# Stepwise mutation of a minibinder against a Roadblock/LAMTOR2 domain protein

The target was a Roadblock/LAMTOR2 domain-containing protein from Nitrosopumilaceae.

Target sequence: MKDEIKVLSQIDKTSYVNLCKSILDLEQNIFFVGIINNHGRLVDFVKKQNKMTQSLESMDLDMICMQARLYMSMQSDHDENLGRFGHCITEREKTTMLTIPTIYGTVLVISSNEIDSKELIQKIFQVTDNSCFAQILNPC

Starting binder sequence: MTLKEIVERVLSKLDEVGADEIEHVMKDPNGVKVRAIAAREPDGVHINLAIRSPDGTVRYKSVLVQ

In silico complex, binder last:
């Protein structure tokens, strides 16, 4: 049995609402954008006021965010052999979910199914990616 | 490993390091891998688990220990 322990740092109080708004504005079919911190908690979010956001109010977002955080952690097991984990696209009957690790935390995007997920992810990378951090973090 | 054994091991390590919140990764000899986020809260210790079986399937569990 092997154990690895990491003490999680104090919760960052920085507001990310404007970042969430910038992502929300990239595509009209997005109705929710949130930031999940290293503890698996949703720290900031924005959502549209439309019919799709009514379904969001019944969702267990705390569970969704924690599971996304744990999934990202599980994916890091393969980094040595497969390279760094990029992002996850989850397609459901009515919605598409994107989970994207960034320097600000894990970005959670929920949209209707009528999107180009790859194109949207590239736009999100441009909004969230700091060119200095991207160059420093670029694995070559 | 059983869920009970996982929870007991997580609690033991949380006490050992003396922190309020940890990420704890466990791997047994059979290839089962567990990732846990454990947090001390006013109502007890919240333990959230992702458990990956050797065949690659993942299941999630949430436990509150009071």

All structures and outcomes below were computed from models of the binding interface; none was measured.

## 1. p.His24Arg

The starting binder served as the template, the best design so far. Its His24, in strand 1, hydrogen-bonded to target Asp3 and lay against Asp3 and Ile5. With p.His24Arg, the design ranked lower. The complex could not be modelled reliably, leaving the new contacts unknown; the compact ring may have fitted where a long, flexible cation did not.

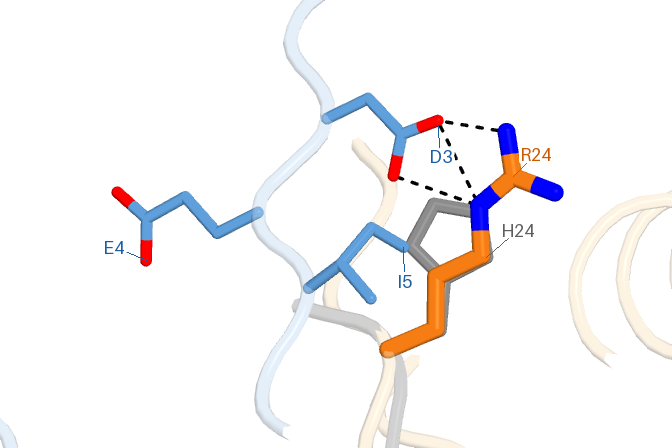
Binder p.His24Arg is shown with the old side chain in gray, the new one in orange, and target Asp3, Glu4 and Ile5 in blue. Each close-up shows one of several predicted models, with close polar atoms joined by dashes; only those that persist from model to model count as bonds in the text.

## 2. p.Lys27Tyr and p.Tyr60Phe

This step changed binder Lys27 in strand 1, whose backbone paired with target Lys2, and binder Tyr60 in strand 4, which rested on target Gln67 and Leu70. Predicted affinity was essentially unchanged, and the template was retained. Tyr27 kept the pairing and added packing against Lys2. Phe60 preserved the ring's contacts, suggesting that the hydroxyl mattered little.

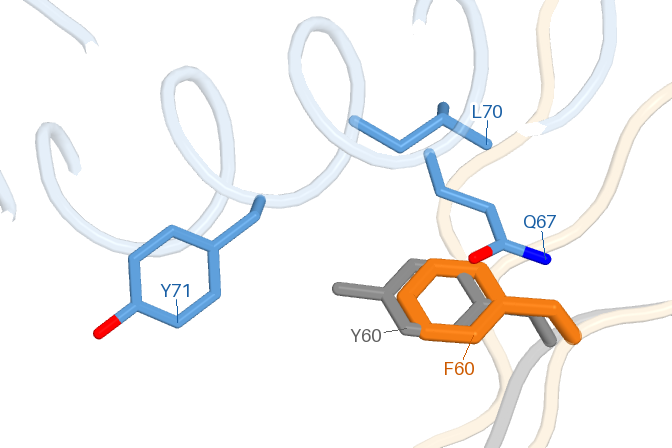
Binder p.Tyr60Phe is shown with target Gln67, Leu70 and Tyr71.

## 3. p.Met26Ile

Binder Met26, in strand 1, only grazed target Met1, Lys2 and Asp3. The isoleucine variant ranked level with the template and was not kept. Ile26 settled against target Met1, but contact with a probably mobile chain end may have been worth little.

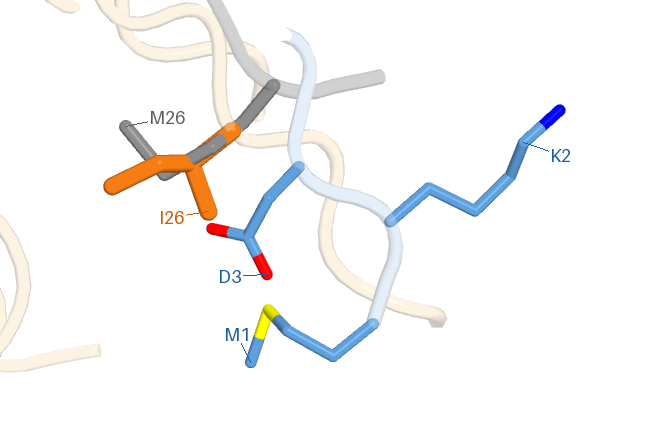
Binder p.Met26Ile is shown beside target Met1, Lys2 and Asp3.

## 4. p.Glu23Ile

In strand 1, binder Glu23 paired with the backbone of target Lys6, formed a salt bridge with Arg69 and hydrogen-bonded to Ser73. The mutant was predicted to bind more tightly and became the template. Ile23 kept the backbone pairing and traded the polar side-chain contacts for packing against target Lys6 and Leu8, while binder Lys13 lost contact with target Asp3. A β-branched hydrophobe suits a strand and probably cost less to bury than a carboxylate.

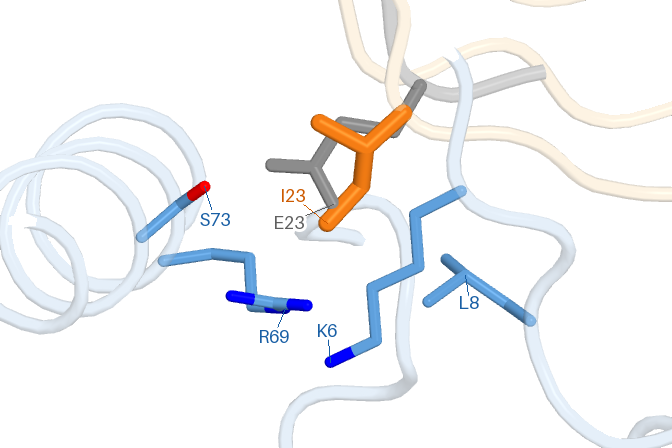
Binder p.Glu23Ile is shown with target Lys6, Leu8, Arg69 and Ser73.

## 5. p.His24Lys

Lysine replaced binder His24, which still hydrogen-bonded to target Asp3 and touched both Asp3 and Ile5. Predicted affinity was far lower. Lys24 formed a salt bridge with Asp3 and stayed against Ile5, but lost the packing on Asp3. Together with the arginine result, this suggested that a complementary charge could not replace the ring's fit.

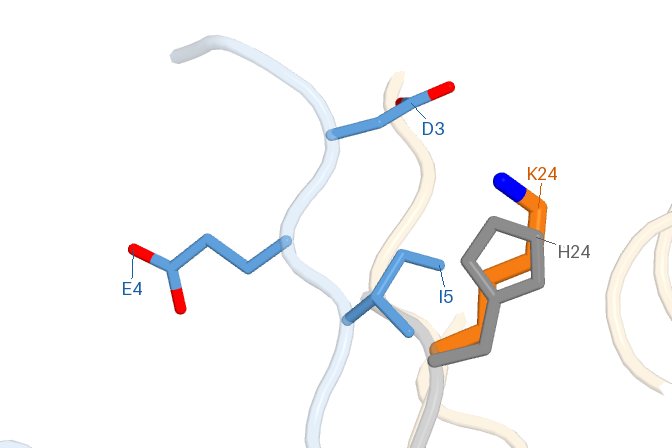
Binder p.His24Lys is shown near target Asp3, Glu4 and Ile5.

## 6. p.Glu21Asp

Binder Glu21, in strand 1, paired with the backbone of target Leu8, contacted Leu8 and Asn38, and hydrogen-bonded to His39. Shortening it left the design far behind in the prediction. Asp21 retained the hydrogen bonds, but its packing shifted from Asn38 to His39. Elsewhere, binder Met1 and Arg9 left target Met1, and binder Lys27 lost its pairing with target Lys2. The shorter reach may have displaced the binder.

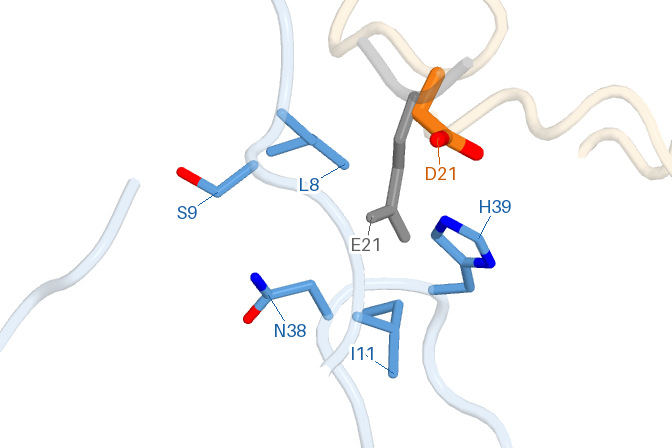
Binder p.Glu21Asp is shown with target Leu8, Asn38 and His39.

## 7. p.Glu21Val and p.Arg35Lys

Binder Glu21, the partner of target Leu8, Asn38 and His39, was mutated along with Arg35 in strand 2, which hydrogen-bonded to target Ser73, touched Met74 and formed a salt bridge with Asp77. The pair was markedly inferior by the score. Val21 held only Leu8, Lys35 no longer reached Met74, and binder Lys33 lost its own bridge to Asp77. Either mutation could have been responsible.

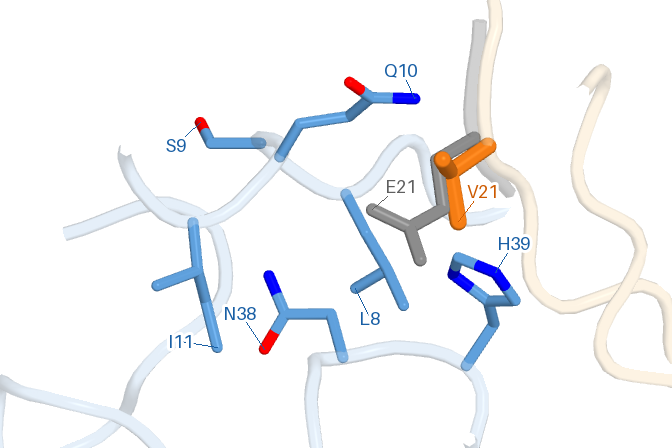
Binder p.Glu21Val is shown beside target Leu8, Asn38 and His39.

## 8. p.Ile23Arg

Arginine replaced binder Ile23, which lay against target Lys6 and Leu8. The variant ranked far lower, and no dependable binding mode emerged. A positive charge near target Lys6 and Arg69 was plausibly repelled, besides sacrificing hydrophobic packing.

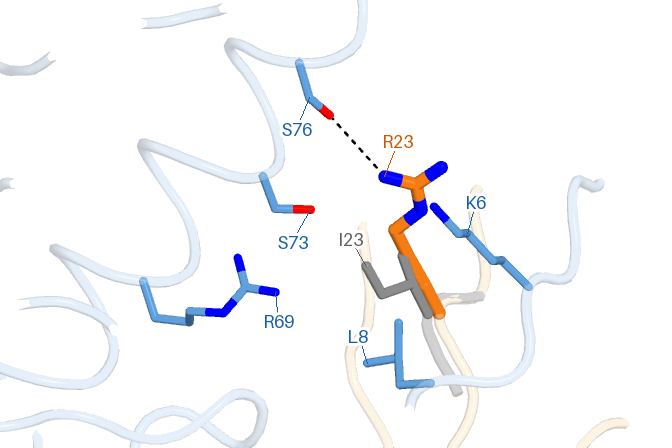
Binder p.Ile23Arg is shown with target Lys6, Leu8, Arg69 and Ser73.

## 9. p.Met26Asn

In the template, binder Met26 merely brushed target Lys2 and Asp3. With asparagine there, the design was predicted to bind much more weakly. Asn26 touched target Met1 and hydrogen-bonded to Asp3 and the Lys2 backbone, and the binder's helix also gained contacts. However, binder Ile23, His24 and Ile37 lost packing against target Lys6, Ile5 and His39, respectively. Peripheral polar bonds may have come at the expense of central packing.

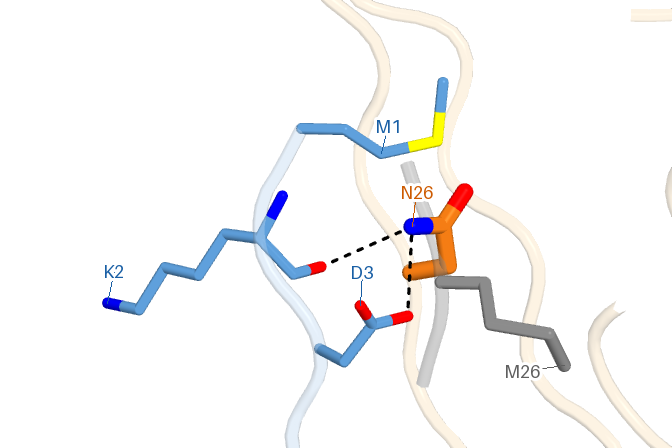
Binder p.Met26Asn is shown near target Met1, Lys2 and Asp3.

## 10. p.Val17Phe

Val17, in the binder's helix, scarcely reached target Ile5 and Val7. Phenylalanine made no appreciable difference to predicted affinity and was not adopted. The ring did pack against both residues, so the contacts alone did not explain the result.

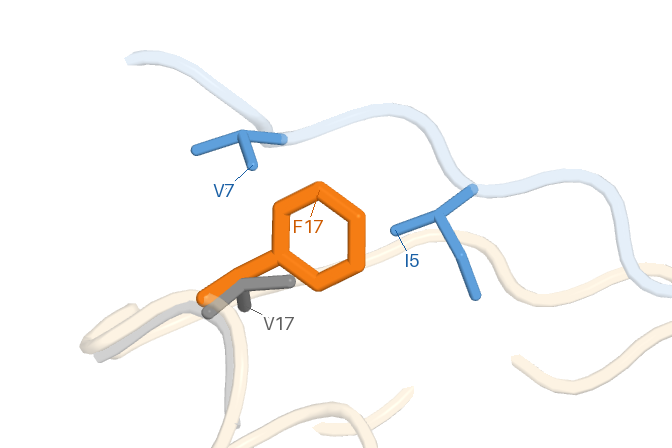
Binder p.Val17Phe is shown with target Ile5 and Val7.

## 11. p.Glu21Val and p.His46Asn

Both mutated binder residues met target His39, Glu21 through a hydrogen bond and His46, in strand 3, through packing. The variant came out behind in the prediction. Val21 touched target Leu8 and His39 but could not hydrogen-bond to the latter, and Asn46 only skimmed target Arg41. Binder Ala39 also lost touch with His39. A looser hold on this target loop was a likely cause, although neither mutation was isolated.

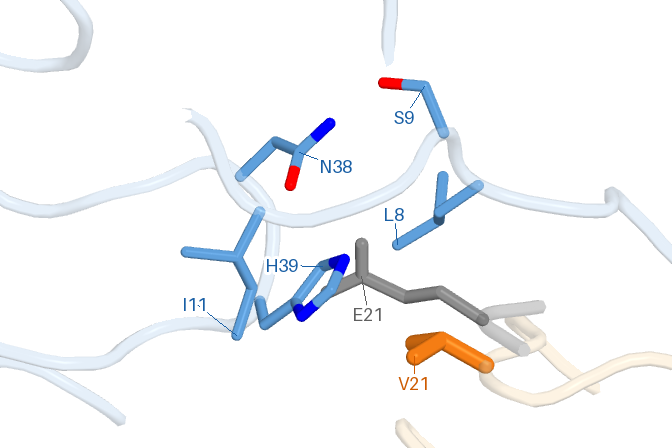
Binder p.Glu21Val is shown with target Leu8, Ser9, Asn38 and His39.

## 12. p.Glu21Trp and p.Arg35Leu

Hydrophobic residues replaced binder Glu21, beside target Leu8, Asn38 and His39, and binder Arg35, beside target Ser73, Met74 and Asp77. Predicted affinity was much lower, and the binder could not be placed with confidence. Tryptophan may have crowded its site, and leucine could not reproduce arginine's polar bonds, but the effects were not separable.

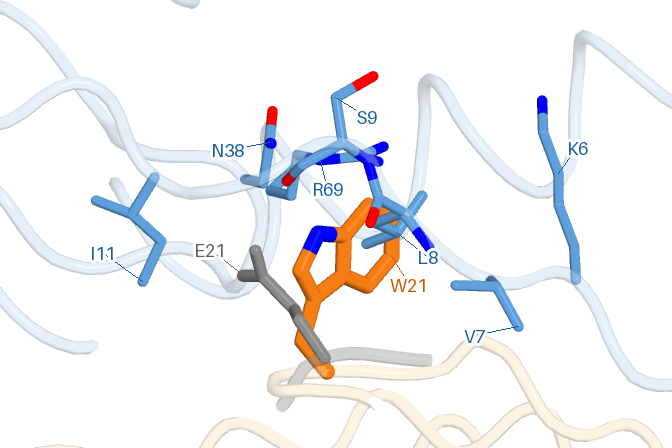
Binder p.Glu21Trp, laid onto the template's pose, is shown near target Lys6, Leu8, Asn38 and Arg69.

## 13. p.Glu21Asp and p.Ala39Tyr

This step altered binder Glu21, hydrogen-bonded to target His39, and binder Ala39 in strand 2, which touched the same histidine. The combination came out ahead in the prediction and became the template. Asp21 kept its bonds to target Leu8 and His39, while Tyr39 spread across target His39 and Arg41. Because p.Glu21Asp alone had ranked far lower on the same template, the gain was attributable to tyrosine, whose ring probably covered loop surface beyond alanine's reach. Tyr39 was not tested with Glu21.

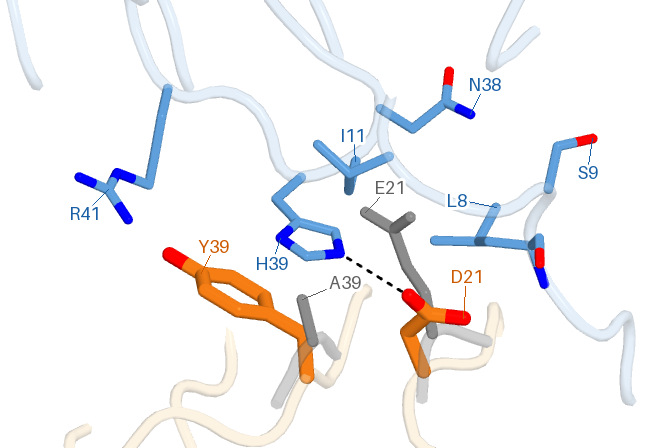
Binder p.Glu21Asp and p.Ala39Tyr are shown with target Leu8, Asn38, His39 and Arg41.

## 14. p.Ile22Val and p.Arg35His

Binder Ile22, in strand 1, sat against target Ile5 and Val7, while binder Arg35 engaged target Ser73, Met74 and Asp77. The double mutant was comparable by the score and was set aside. Val22 contacted only Ile5. His35 kept arginine's partners, with a hydrogen bond replacing the salt bridge. New contacts from binder Ala50 and Tyr60 to target Met74 may have offset any loss.

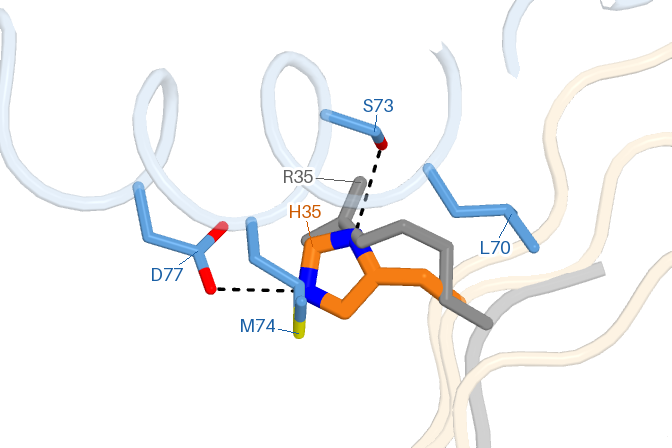
Binder p.Arg35His is shown with target Leu70, Ser73, Met74 and Asp77.

## 15. p.Lys33Arg

Binder Lys33, in strand 2, formed a salt bridge with target Asp77. Arginine ranked about the same, so the template stood. The bridge persisted, suggesting that either cation sufficed.

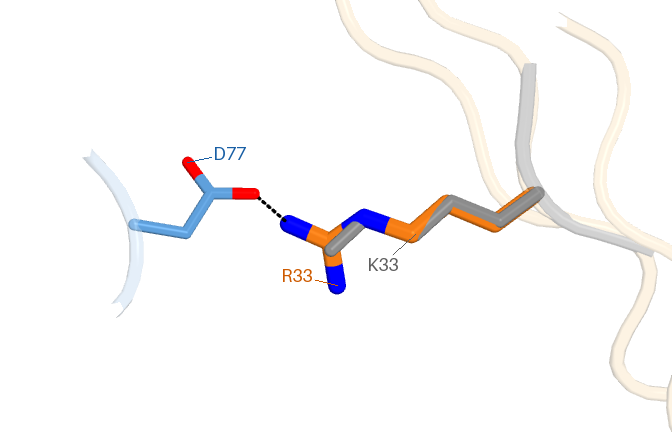
Binder p.Lys33Arg is shown beside target Asp77.

## 16. p.Ile22Leu

Binder Ile22, in contact with target Ile5 and Val7, was exchanged for its isomer. Predicted affinity was higher, and the mutation was carried forward. Leu22 touched only Ile5, but binder Asp21 and Val25 gained packing against target His39 and Glu4, respectively. Valine had also given up Val7, in a variant that showed no gain, so leucine's shape may have helped by seating the strand better.

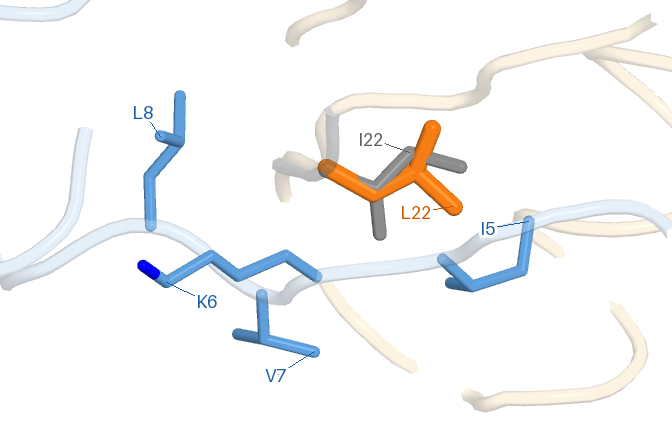
Binder p.Ile22Leu is shown with target Ile5, Lys6, Val7 and Leu8.

## 17. p.Ala19Ile and p.Ala50Ser

Binder Ala19, in a loop, touched target Val7, and binder Ala50, in strand 3, touched target Leu70. Replacing both gave a design that was inferior by the score. Ile19 hardly reached Val7, Ser50 remained against Leu70, and binder Asp21 lost its hydrogen bond to the target Leu8 backbone. Bulk in the loop or a hydroxyl on a hydrophobic surface could each have contributed.

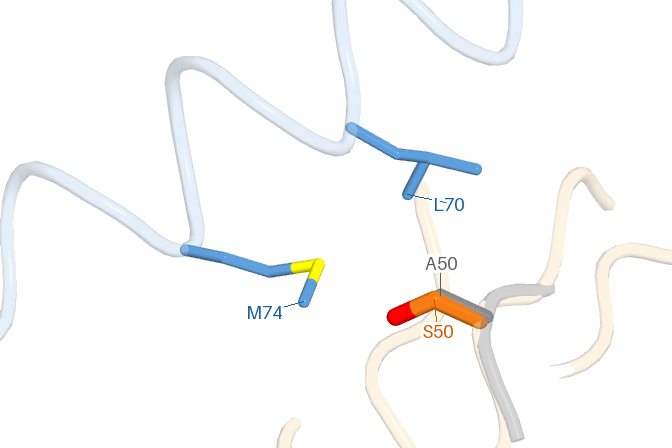
Binder p.Ala50Ser is shown near target Leu70 and Met74.

## 18. p.Leu49Gln

Binder Leu49, in strand 3, made only glancing contact with target Leu70. The glutamine variant came out even in the prediction and was not retained. Gln49 was similarly remote, so this position probably contributed little to the interface.

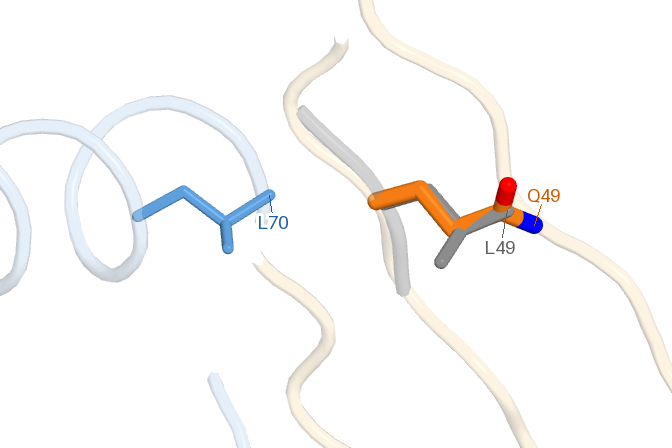
Binder p.Leu49Gln is shown with target Leu70.

## 19. p.Tyr60Ile

Binder Tyr60 lay across Met66, Gln67 and Leu70 of a target helix. The isoleucine variant was predicted to bind far more weakly. Ile60 kept those partners and added target Met63, so lost contacts did not account for the drop. Since the Phe60 variant had been tolerated, a flat aromatic face may have been what mattered.

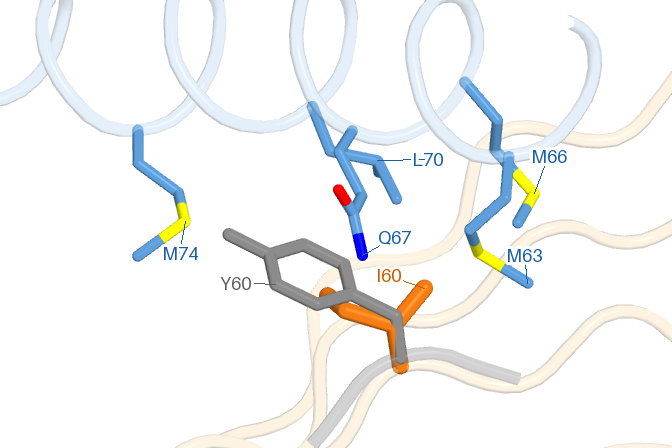
Binder p.Tyr60Ile is shown with target Met63, Met66, Gln67 and Leu70.

## The resulting design and what the predictions favored

The best design came from step 16 and carried p.Glu21Asp, p.Ile22Leu, p.Glu23Ile and p.Ala39Tyr. It ranked far higher than the starting binder, and its interface was predicted with confidence.

Final binder sequence: MTLKEIVERVLSKLDEVGADDLIHVMKDPNGVKVRAIAYREPDGVHINLAIRSPDGTVRYKSVLVQ

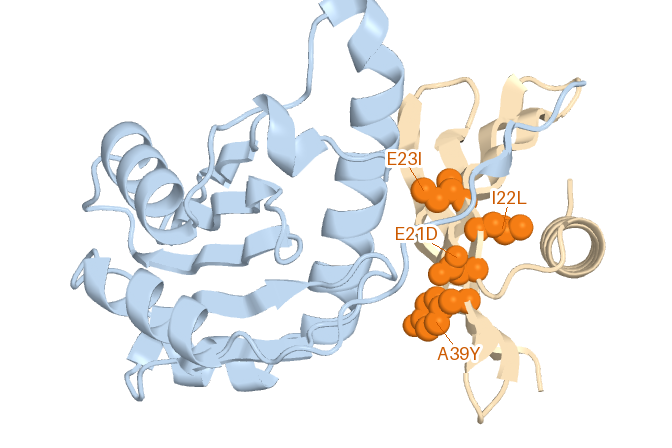
The final complex is shown with the target in pale blue, the binder in pale orange and the mutated side chains as orange spheres.

The predictions favored a binder whose first strand paired with the target's N-terminal strand, through backbone bonds from binder Ile23 and Val25 to target Lys6 and Glu4. Along the binder strand, they preferred leucine at 22, a branched hydrophobe at 23 and histidine at 24. Position 21 fared best as an acid hydrogen-bonded to target His39, with aspartate succeeding only alongside binder Tyr39, which covered target His39 and Arg41.

Against the target helix, the favored design placed Ile37, a small Ala50 and an aromatic residue at 60 around target Leu70. It also kept a cation at 33 for target Asp77 and a hydrogen-bonding side chain at 35 that reached target Ser73, Met74 and Asp77.

The predictions disfavored long cations at binder positions 23 and 24, asparagine at 26, isoleucine at 60 and every tested combination with a hydrophobe at 21. Extra hydrophobic contact at 17, 26 or 27 brought no evident gain, suggesting that fit along the paired strand and the target's His39 loop counted for more than added contact at the edges.